Reshaping a minibinder for a DUF2764 protein

The target was a bacterial DUF2764 domain-containing protein.

Target sequence: MDKYYYLVSQLPFLTFDRELPINREQFLSEAEKWLSASEMKILLKADMNDFSYESTGSNIVKEYKDFEKHLRGELAKWRKARKNKSEYKLPVDMAGIDKGTPLDIERKLLFSRWAWIENKEEGHYFDLDFLLMYFIKLQILERLFTFDVQKGKERFMLLCESALKDIKPVSRTESFSTINHEQ

Starting binder sequence: MDEEVIEILKKFKKQLEEDDDDVDKFANPIYGLSEHFIFGYFGPPEKDDVDADELIELIDALIEEFE

Co-folded model of the target and the binder:
């Protein structure tokens, strides 16, 4: 009870699309000082990119993972419709993502996650559920500040060397596919 | 100037359209580029199930970003 008050009161306020005031390692290190081992396990399962955990130990984390599956499922349907040059009506919580650049769309999807969390925050102030939602918000901010054109180009060029060597006429011989017996 | 990146992406796209046997070797650099832009748009990195059509779609999205 008092441990949540002391931990939460030390945490900086998070605002969408603002600087990252605390990194993941600082947050988890601070949380570990106050939370039990079982609470830390629950906290570490609050991962916005991992919806495979069936037993999270928290209803709010399960609800978030269900929301994430919904979001990704609708995206897959929307992408398939685009590929087939047909229309797909997106749900209200994803309105407007069919416009803008791919980066604009990614930012809108991150805001959809942020808005979902803020809607769930009502009634959670100094408890584990607040910390779980805080950690997911922190991950959203981490993603927002990952967008870096120059870093992406550098990584691309570094990873391309092997693929570029094989582009020339290797595919024309098709000996690779013949030698690699299909199963 | 992003012309070099765009030219390489176009070469990858052409290769994938002609011969989709080596999808995995093109996936790594394309995902390395995309993780800084649109990785959430296409979902988590489960690369063992990526097909050529999905990579071509991602290439088109990346070229659009660099225009």
């Amino acid at each position: 009870m008092d441990k949540y008050y002391y931990l939460v009161s030390q945490l900086p306020f998070l605002t969408f699309d603002r600087e990252l005031p605390i990194n993941r390692e600082q947050f988890l290190s601070e949380a570990e000082k106050w939370l039990s081992a079982s609470e830390m396990k629950i906290l570490l399962k609050a991962d916005m990119n991992d919806f495979s955990y069936e037993s999270t130990g928290s209803n709010i984390v399960k609800e978030y993972k269900d929301f994430e599956k919904h979001l990704r499922g609708e995206l897959a349907k929307w992408r398939k419709a685009r590929k087939n040059k047909s229309e797909y009506k997106l749900p209200v919580d994803m309105a407007g993502i069919d416009k803008g650049t791919p980066l604009d769309i990614e930012r809108k999807l991150l805001f959809s996650r942020w808005a979902w969390i803020e809607n769930k925050e009502e009634g959670h102030y100094f408890d584990l559920d607040f910390l779980l939602m805080y950690f997911i918000k922190l991950q959203i901010l981490e993603r927002l500040f990952t967008f870096d054109v120059q870093k992406g180009k550098e990584r691309f060029m570094l990873l391309c060397e092997s693929a570029l060597k094989d582009i020339k006429p290797v595919s024309r011989t098709e000996s690779f596919s013949t030698i690699n017996h299909e199963q | 100037m992003d012309e070099e990146v765009i030219e390489i992406l176009k070469k990858f796209k052409k290769q994938l359209e002609e011969d989709d046997d080596d999808v995995d070797k093109f996936a790594n650099p394309i995902y390395g580029l995309s993780e800084h832009f649109i990785f959430g748009y296409f979902g988590p990195p489960e690369k063992d199930d990526v097909d050529a059509d999905e990579l071509i779609e991602l290439i088109d999205a990346l070229i659009e970003e660099f225009e």

All structures and binding effects described here were predicted by computation, and none was measured.

Round 1 substituted F26L in the binder's second helix and I38V in a loop. The starting design had no reliable placement on the target, so the old residues' contacts were unknown. According to the model, the pair likely had no effect on binding. Placement stayed uncertain, and neither substitution was kept.

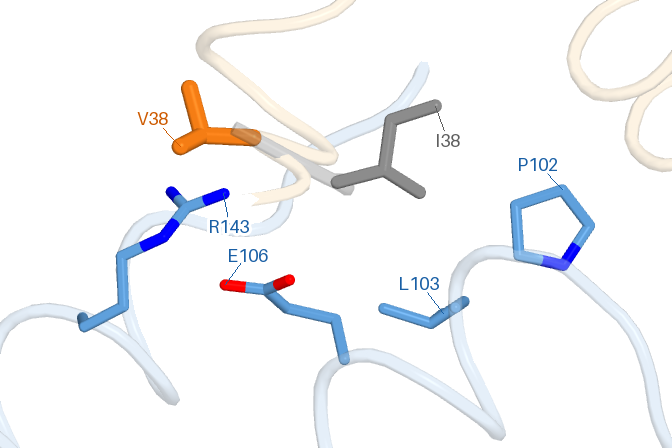
I38V with target P102, L103, E106 and R143, showing the old side chain in gray, the new in orange and the target's residues in blue. The close-ups each come from a single predicted structure, whose polar contacts are dashed; the text goes by what most predictions agree on, which may be fewer bonds.

Round 2 combined V5L in the first helix, I38E and Y41W in the loop, and E64Y in the third helix. The predicted result was a probable impairment. No dependable structure emerged to explain it, and the starting design remained the best so far.

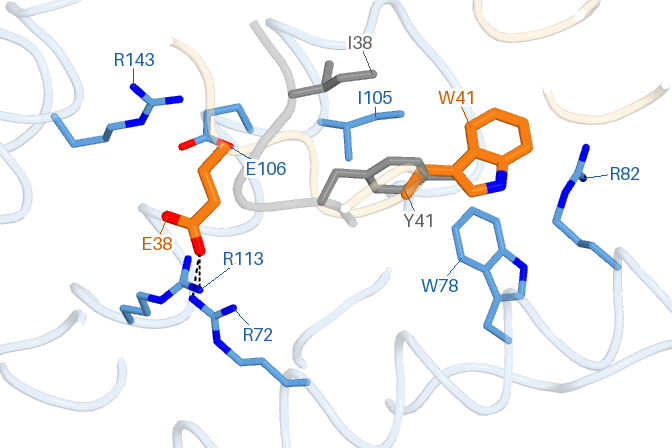
Y41W and I38E with target residues including W78, R82, E106 and R143.

Round 3 tried F39K, exchanging an aromatic loop residue for a positive one. In summary, the computed change was neutral. The binder still lacked a clear position, and the substitution was dropped.

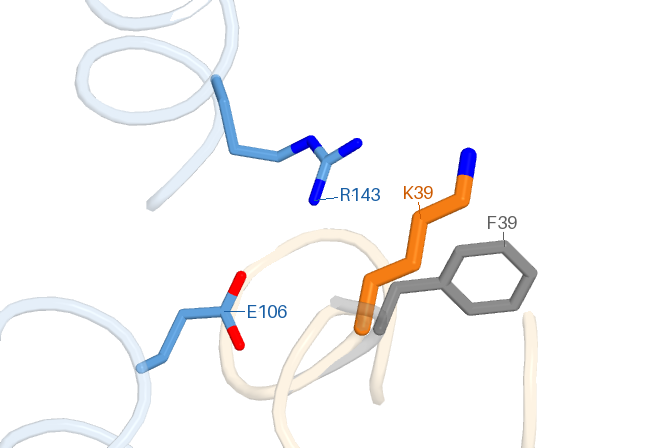
F39K with target E106 and R143.

Round 4 made the loop substitutions D22F, F39K, Y41A and P44D. Calculations indicated that they disfavored complex formation. No contacts could be trusted to show why, and the starting design stayed.

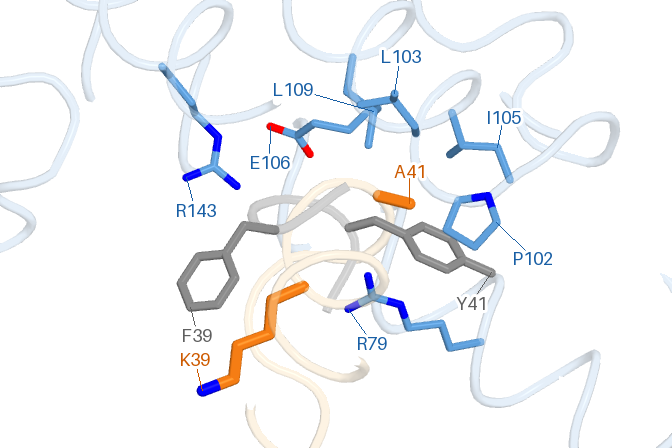
Y41A and F39K with target residues including R79, I105, E106 and R143.

Round 5 introduced G40D, giving a flexible loop glycine a short acidic side chain. Predicted binding improved, making this the best design so far. The binder now took a definite position, with D40 forming salt bridges to target R72, R113 and R143. It also lay against target L109, and its backbone hydrogen-bonded to target R79 and E106. Attraction to the arginines probably outweighed repulsion from the target's nearby E68 and E106.

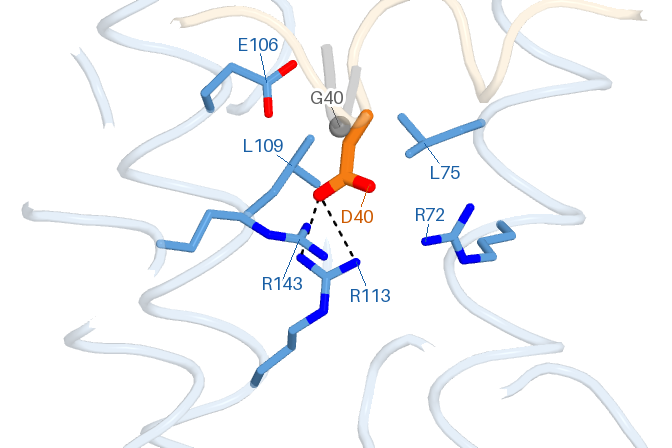
G40D with target residues including R72, E106, R113 and R143.

Round 6 tested D40E, lengthening that arginine-bound side chain by one carbon. The model suggested that this likely diminished binding, so D40 stayed. The glutamate kept the bridge to target R113 but lost those to R72 and R143, and binder F39 left target F147. The site seemed to select for length as well as charge.

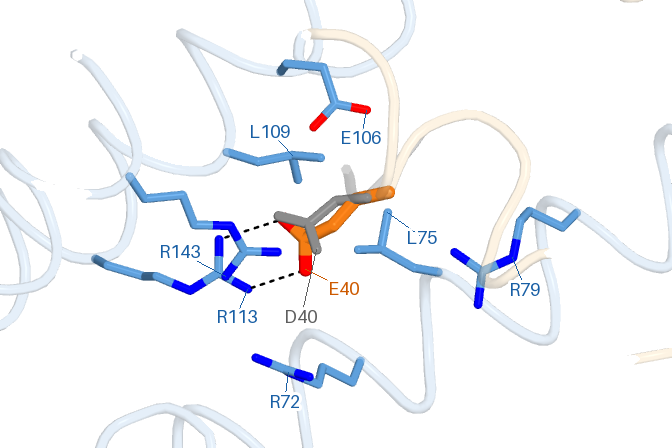
D40E with target residues including R72, L75, R113 and R143.

Round 7 combined the helical substitutions K11R, K25V, L33M and E54T. Binder K11 had grazed target L164, and K25 target A163 and D166, while L33 had rested on target G152 and F156, and E54 on target K83. The prediction was a probable large impairment, and the set was discarded. The binder lost its defined placement. Methionine may have fitted the leucine's site poorly, but no substitution was tested alone.

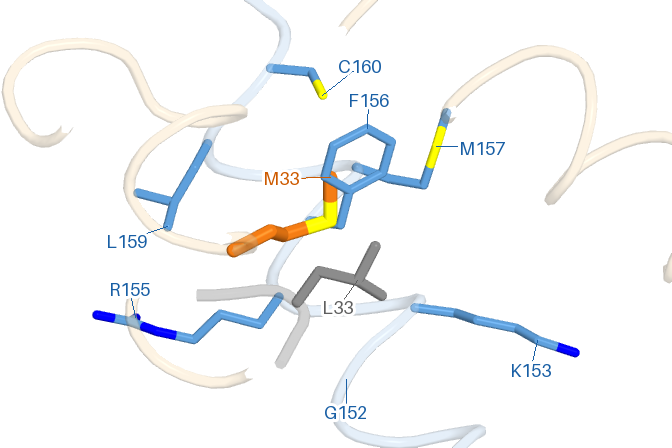
L33M, with the variant overlaid on the earlier design's pose, and target residues including G152 and F156.

Round 8 made L33T together with E54G, E65A and F66I in the third helix. Binder L33 and E54 had the contacts just described, E65 had hydrogen-bonded to target T101 and the L103 backbone, and F66 had leaned on target V149 and K153. Overall, the model reported a large setback, and nothing was kept. No credible complex remained, perhaps because smaller side chains gave up contacts and glycine loosened the helix.

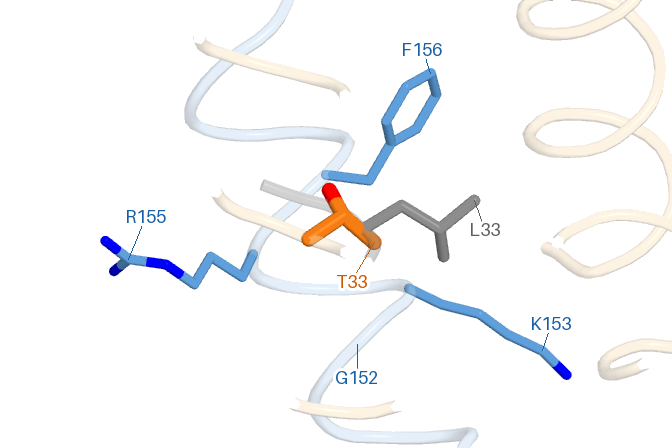
L33T with target G152, K153, R155 and F156.

Round 9 paired P44Y in the loop with E65Q. Binder P44 had only brushed target R72, while E65 had touched target P102 and L103 besides making its hydrogen bonds. Calculations indicated that the pair strongly favored complex formation, and both were carried forward. Y44 still only brushed R72, and Q65 kept the hydrogen bonds. Elsewhere, binder E54 and E57 gained salt bridges to target R79, and binder F26 met target A163, although some other contacts disappeared. Small adjustments across the interface may have helped, since the substituted residues' own contacts did not explain so large a gain.

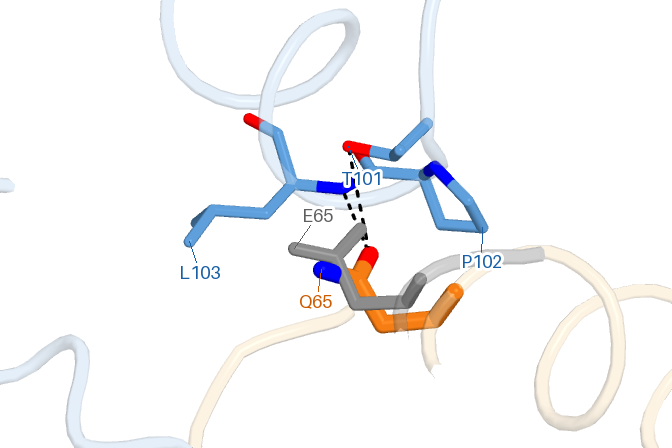
E65Q with target T101, P102 and L103.

Round 10 tried V5Y, where the valine had sat against target K153 and F156. Predicted binding deteriorated sharply, so V5 stayed. Tyrosine touched the same residues, but binder M1, I8 and F37 lost contact with target K153, C160 and V149, respectively. Despite new contacts around the third helix, the bulky ring probably wedged the first helix away.

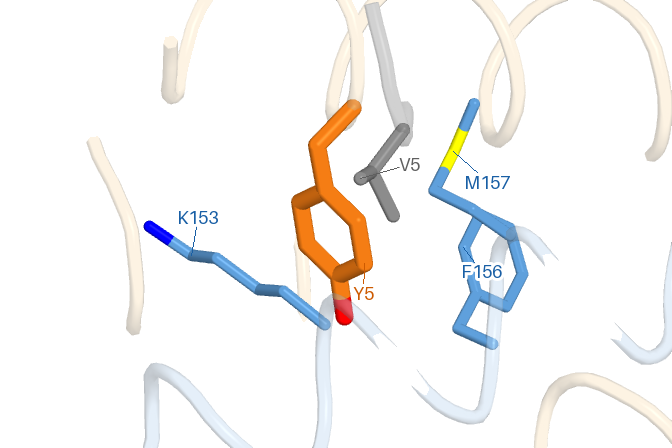
V5Y with target K153, F156 and M157.

Round 11 tested K25R in the second helix, where lysine had touched target A163 and formed a salt bridge with D166. By the model's account, this likely left binding unchanged, and K25 was retained. Arginine traded the bridge for a hydrogen bond to the target's A163 backbone, and some nearby packing was lost. Gains and losses may have canceled.

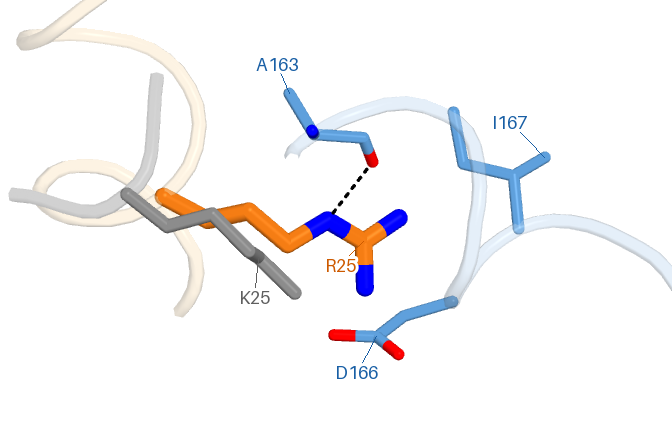
K25R with target A163, D166 and I167.

Round 12 combined F37H and D40K in the loop. Binder F37 had nestled against target L103 and V149, and D40 had bridged to target R113 and R143. The computed verdict was a probable severe impairment, and both were dropped. The binder could no longer be placed reliably. A lysine facing arginines was a plausible cause, though the more polar histidine could also have hurt.

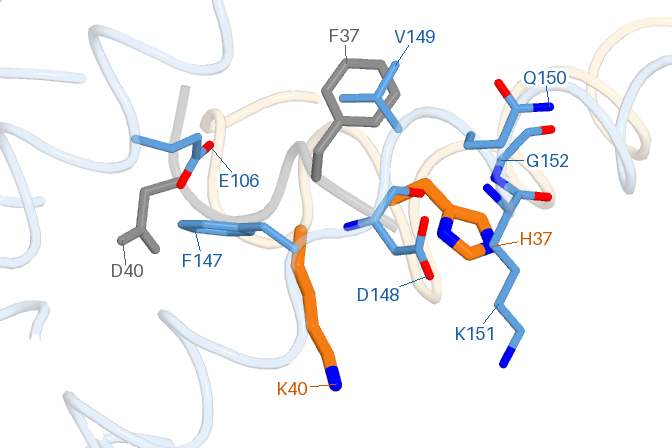
D40K and F37H, overlaid on the earlier design's pose, with target residues including E106, F147 and V149.

Round 13 returned to F39K. By now, binder F39 lay against target R143 and F147, with its backbone hydrogen-bonded to target E106. The prediction amounted to a major setback, so F39 stayed. Lysine found no stable partner, and the binder shifted, probably because it had lost the ring's packing and brought a positive charge near R143. The same substitution may have looked neutral in round 3 because there was no settled interface to damage.

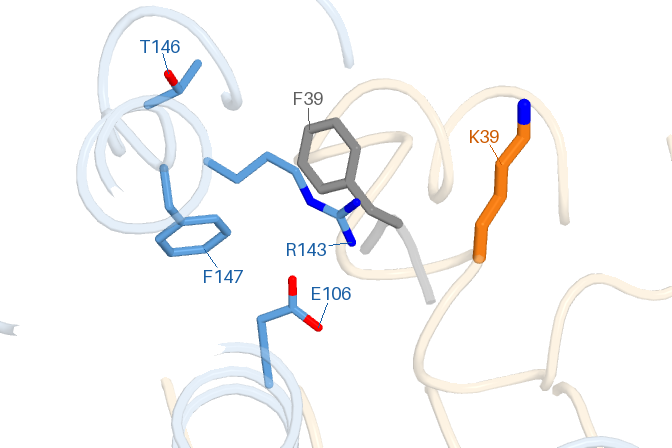
F39K with target E106, R143, T146 and F147.

Round 14 made F39L, F42R, E54L and E57R. Binder F39 had the contacts above, and loop residue F42 had touched target R79. Binder E54 had formed salt bridges with target R79 and K83, and E57 with target R79 and R82. Calculations indicated that the set strongly disfavored complex formation, and it was discarded. L39 missed target F147, while the other new residues made only glancing contacts. Losing acids and adding arginines opposite a basic patch likely contributed.

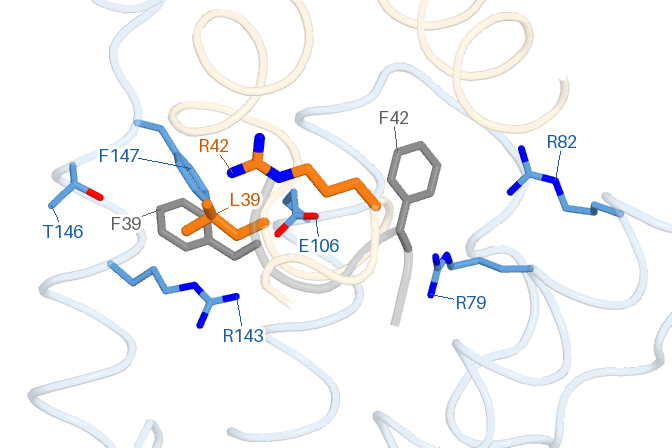
F39L and F42R with target residues including R79, R82, R143 and F147.

Round 15 combined D2N in the first helix, I38A and G43N in the loop, and E57D. Binder D2 had formed a salt bridge with target K153, I38 had touched target P102, G43 had skimmed target L75 and A76, and E57 had paired with target R79 and R82. Modelled binding improved, and all four entered the best design so far. N2 hydrogen-bonded to K153, A38 and D57 kept their predecessors' partners, and N43 made no lasting contact. Binder E35 gained a bridge to target R155 and binder H36 met target D148, while binder E54 lost its bridge to R79. Shorter side chains may have eased the fit, but no single substitution could be credited.

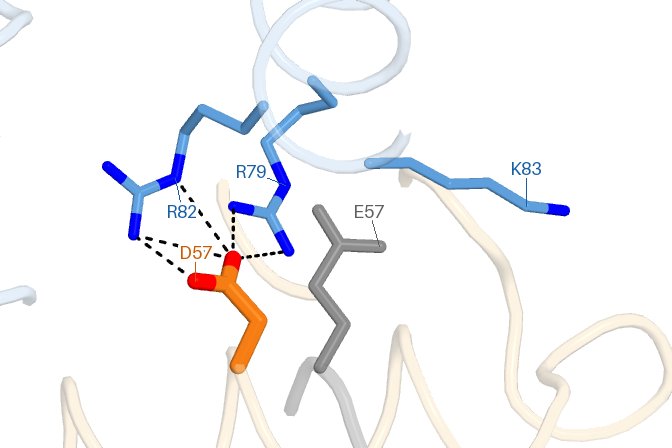
E57D with target R79, R82 and K83.

Round 16 paired P29L in the second helix with F39N. Binder P29 had fitted against target F156, L159 and C160, and F39 against target E106, R143 and F147. Predicted binding deteriorated greatly, and neither was kept. The complex lost its defined arrangement. Removing the ring probably hurt, as round 13 suggested, and leucine may have crowded the proline's site.

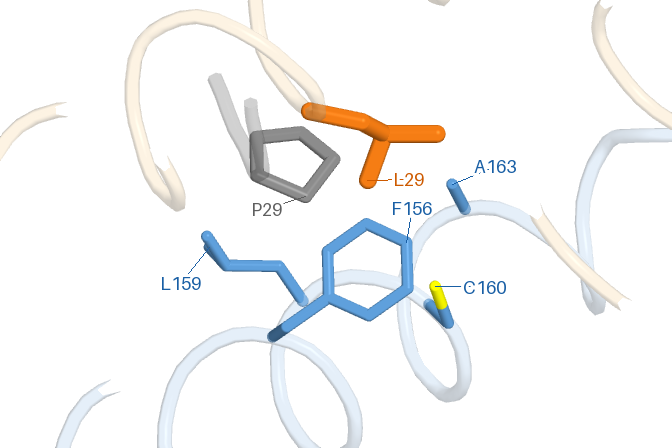
P29L with target F156, L159, C160 and A163.

The best design overall carried D2N, I38A, G40D, G43N, P44Y, E57D and E65Q. It was predicted to bind far better than the starting design, through a confidently modelled interface.

Final binder sequence: MNEEVIEILKKFKKQLEEDDDDVDKFANPIYGLSEHFAFDYFNYPEKDDVDADELIDLIDALIEQFE

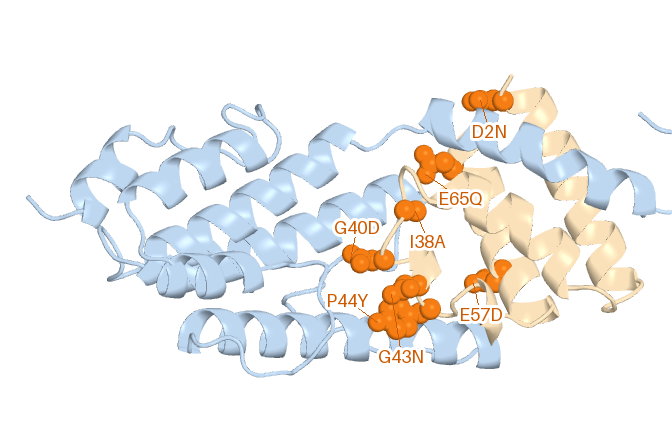
The final complex, with the target in pale blue, the binder in pale orange and side chains differing from the start as orange spheres.

The predictions favored a binder loop with aspartate at position 40, facing target R113 and R143, and phenylalanine at 39, against target R143 and F147. Binder F37, Y41 and Y44 supplied further aromatic packing. Nonpolar binder residues V5, I8, L9, F12, P29 and L33 covered the target helix around F156, while acidic D51, E54 and D57 matched the target's basic patch of R79, R82 and K83. Binder Q65 hydrogen-bonded to target T101 and L103, though its predicted benefit was seen only together with Y44. The predictions argued against lengthening the acid at 40, putting lysine at 39 or placing a bulky ring at 5. Less directly, combined substitutions warned against reversing the charge at 40 or 57 and disturbing the packing at 29, 33 and 37.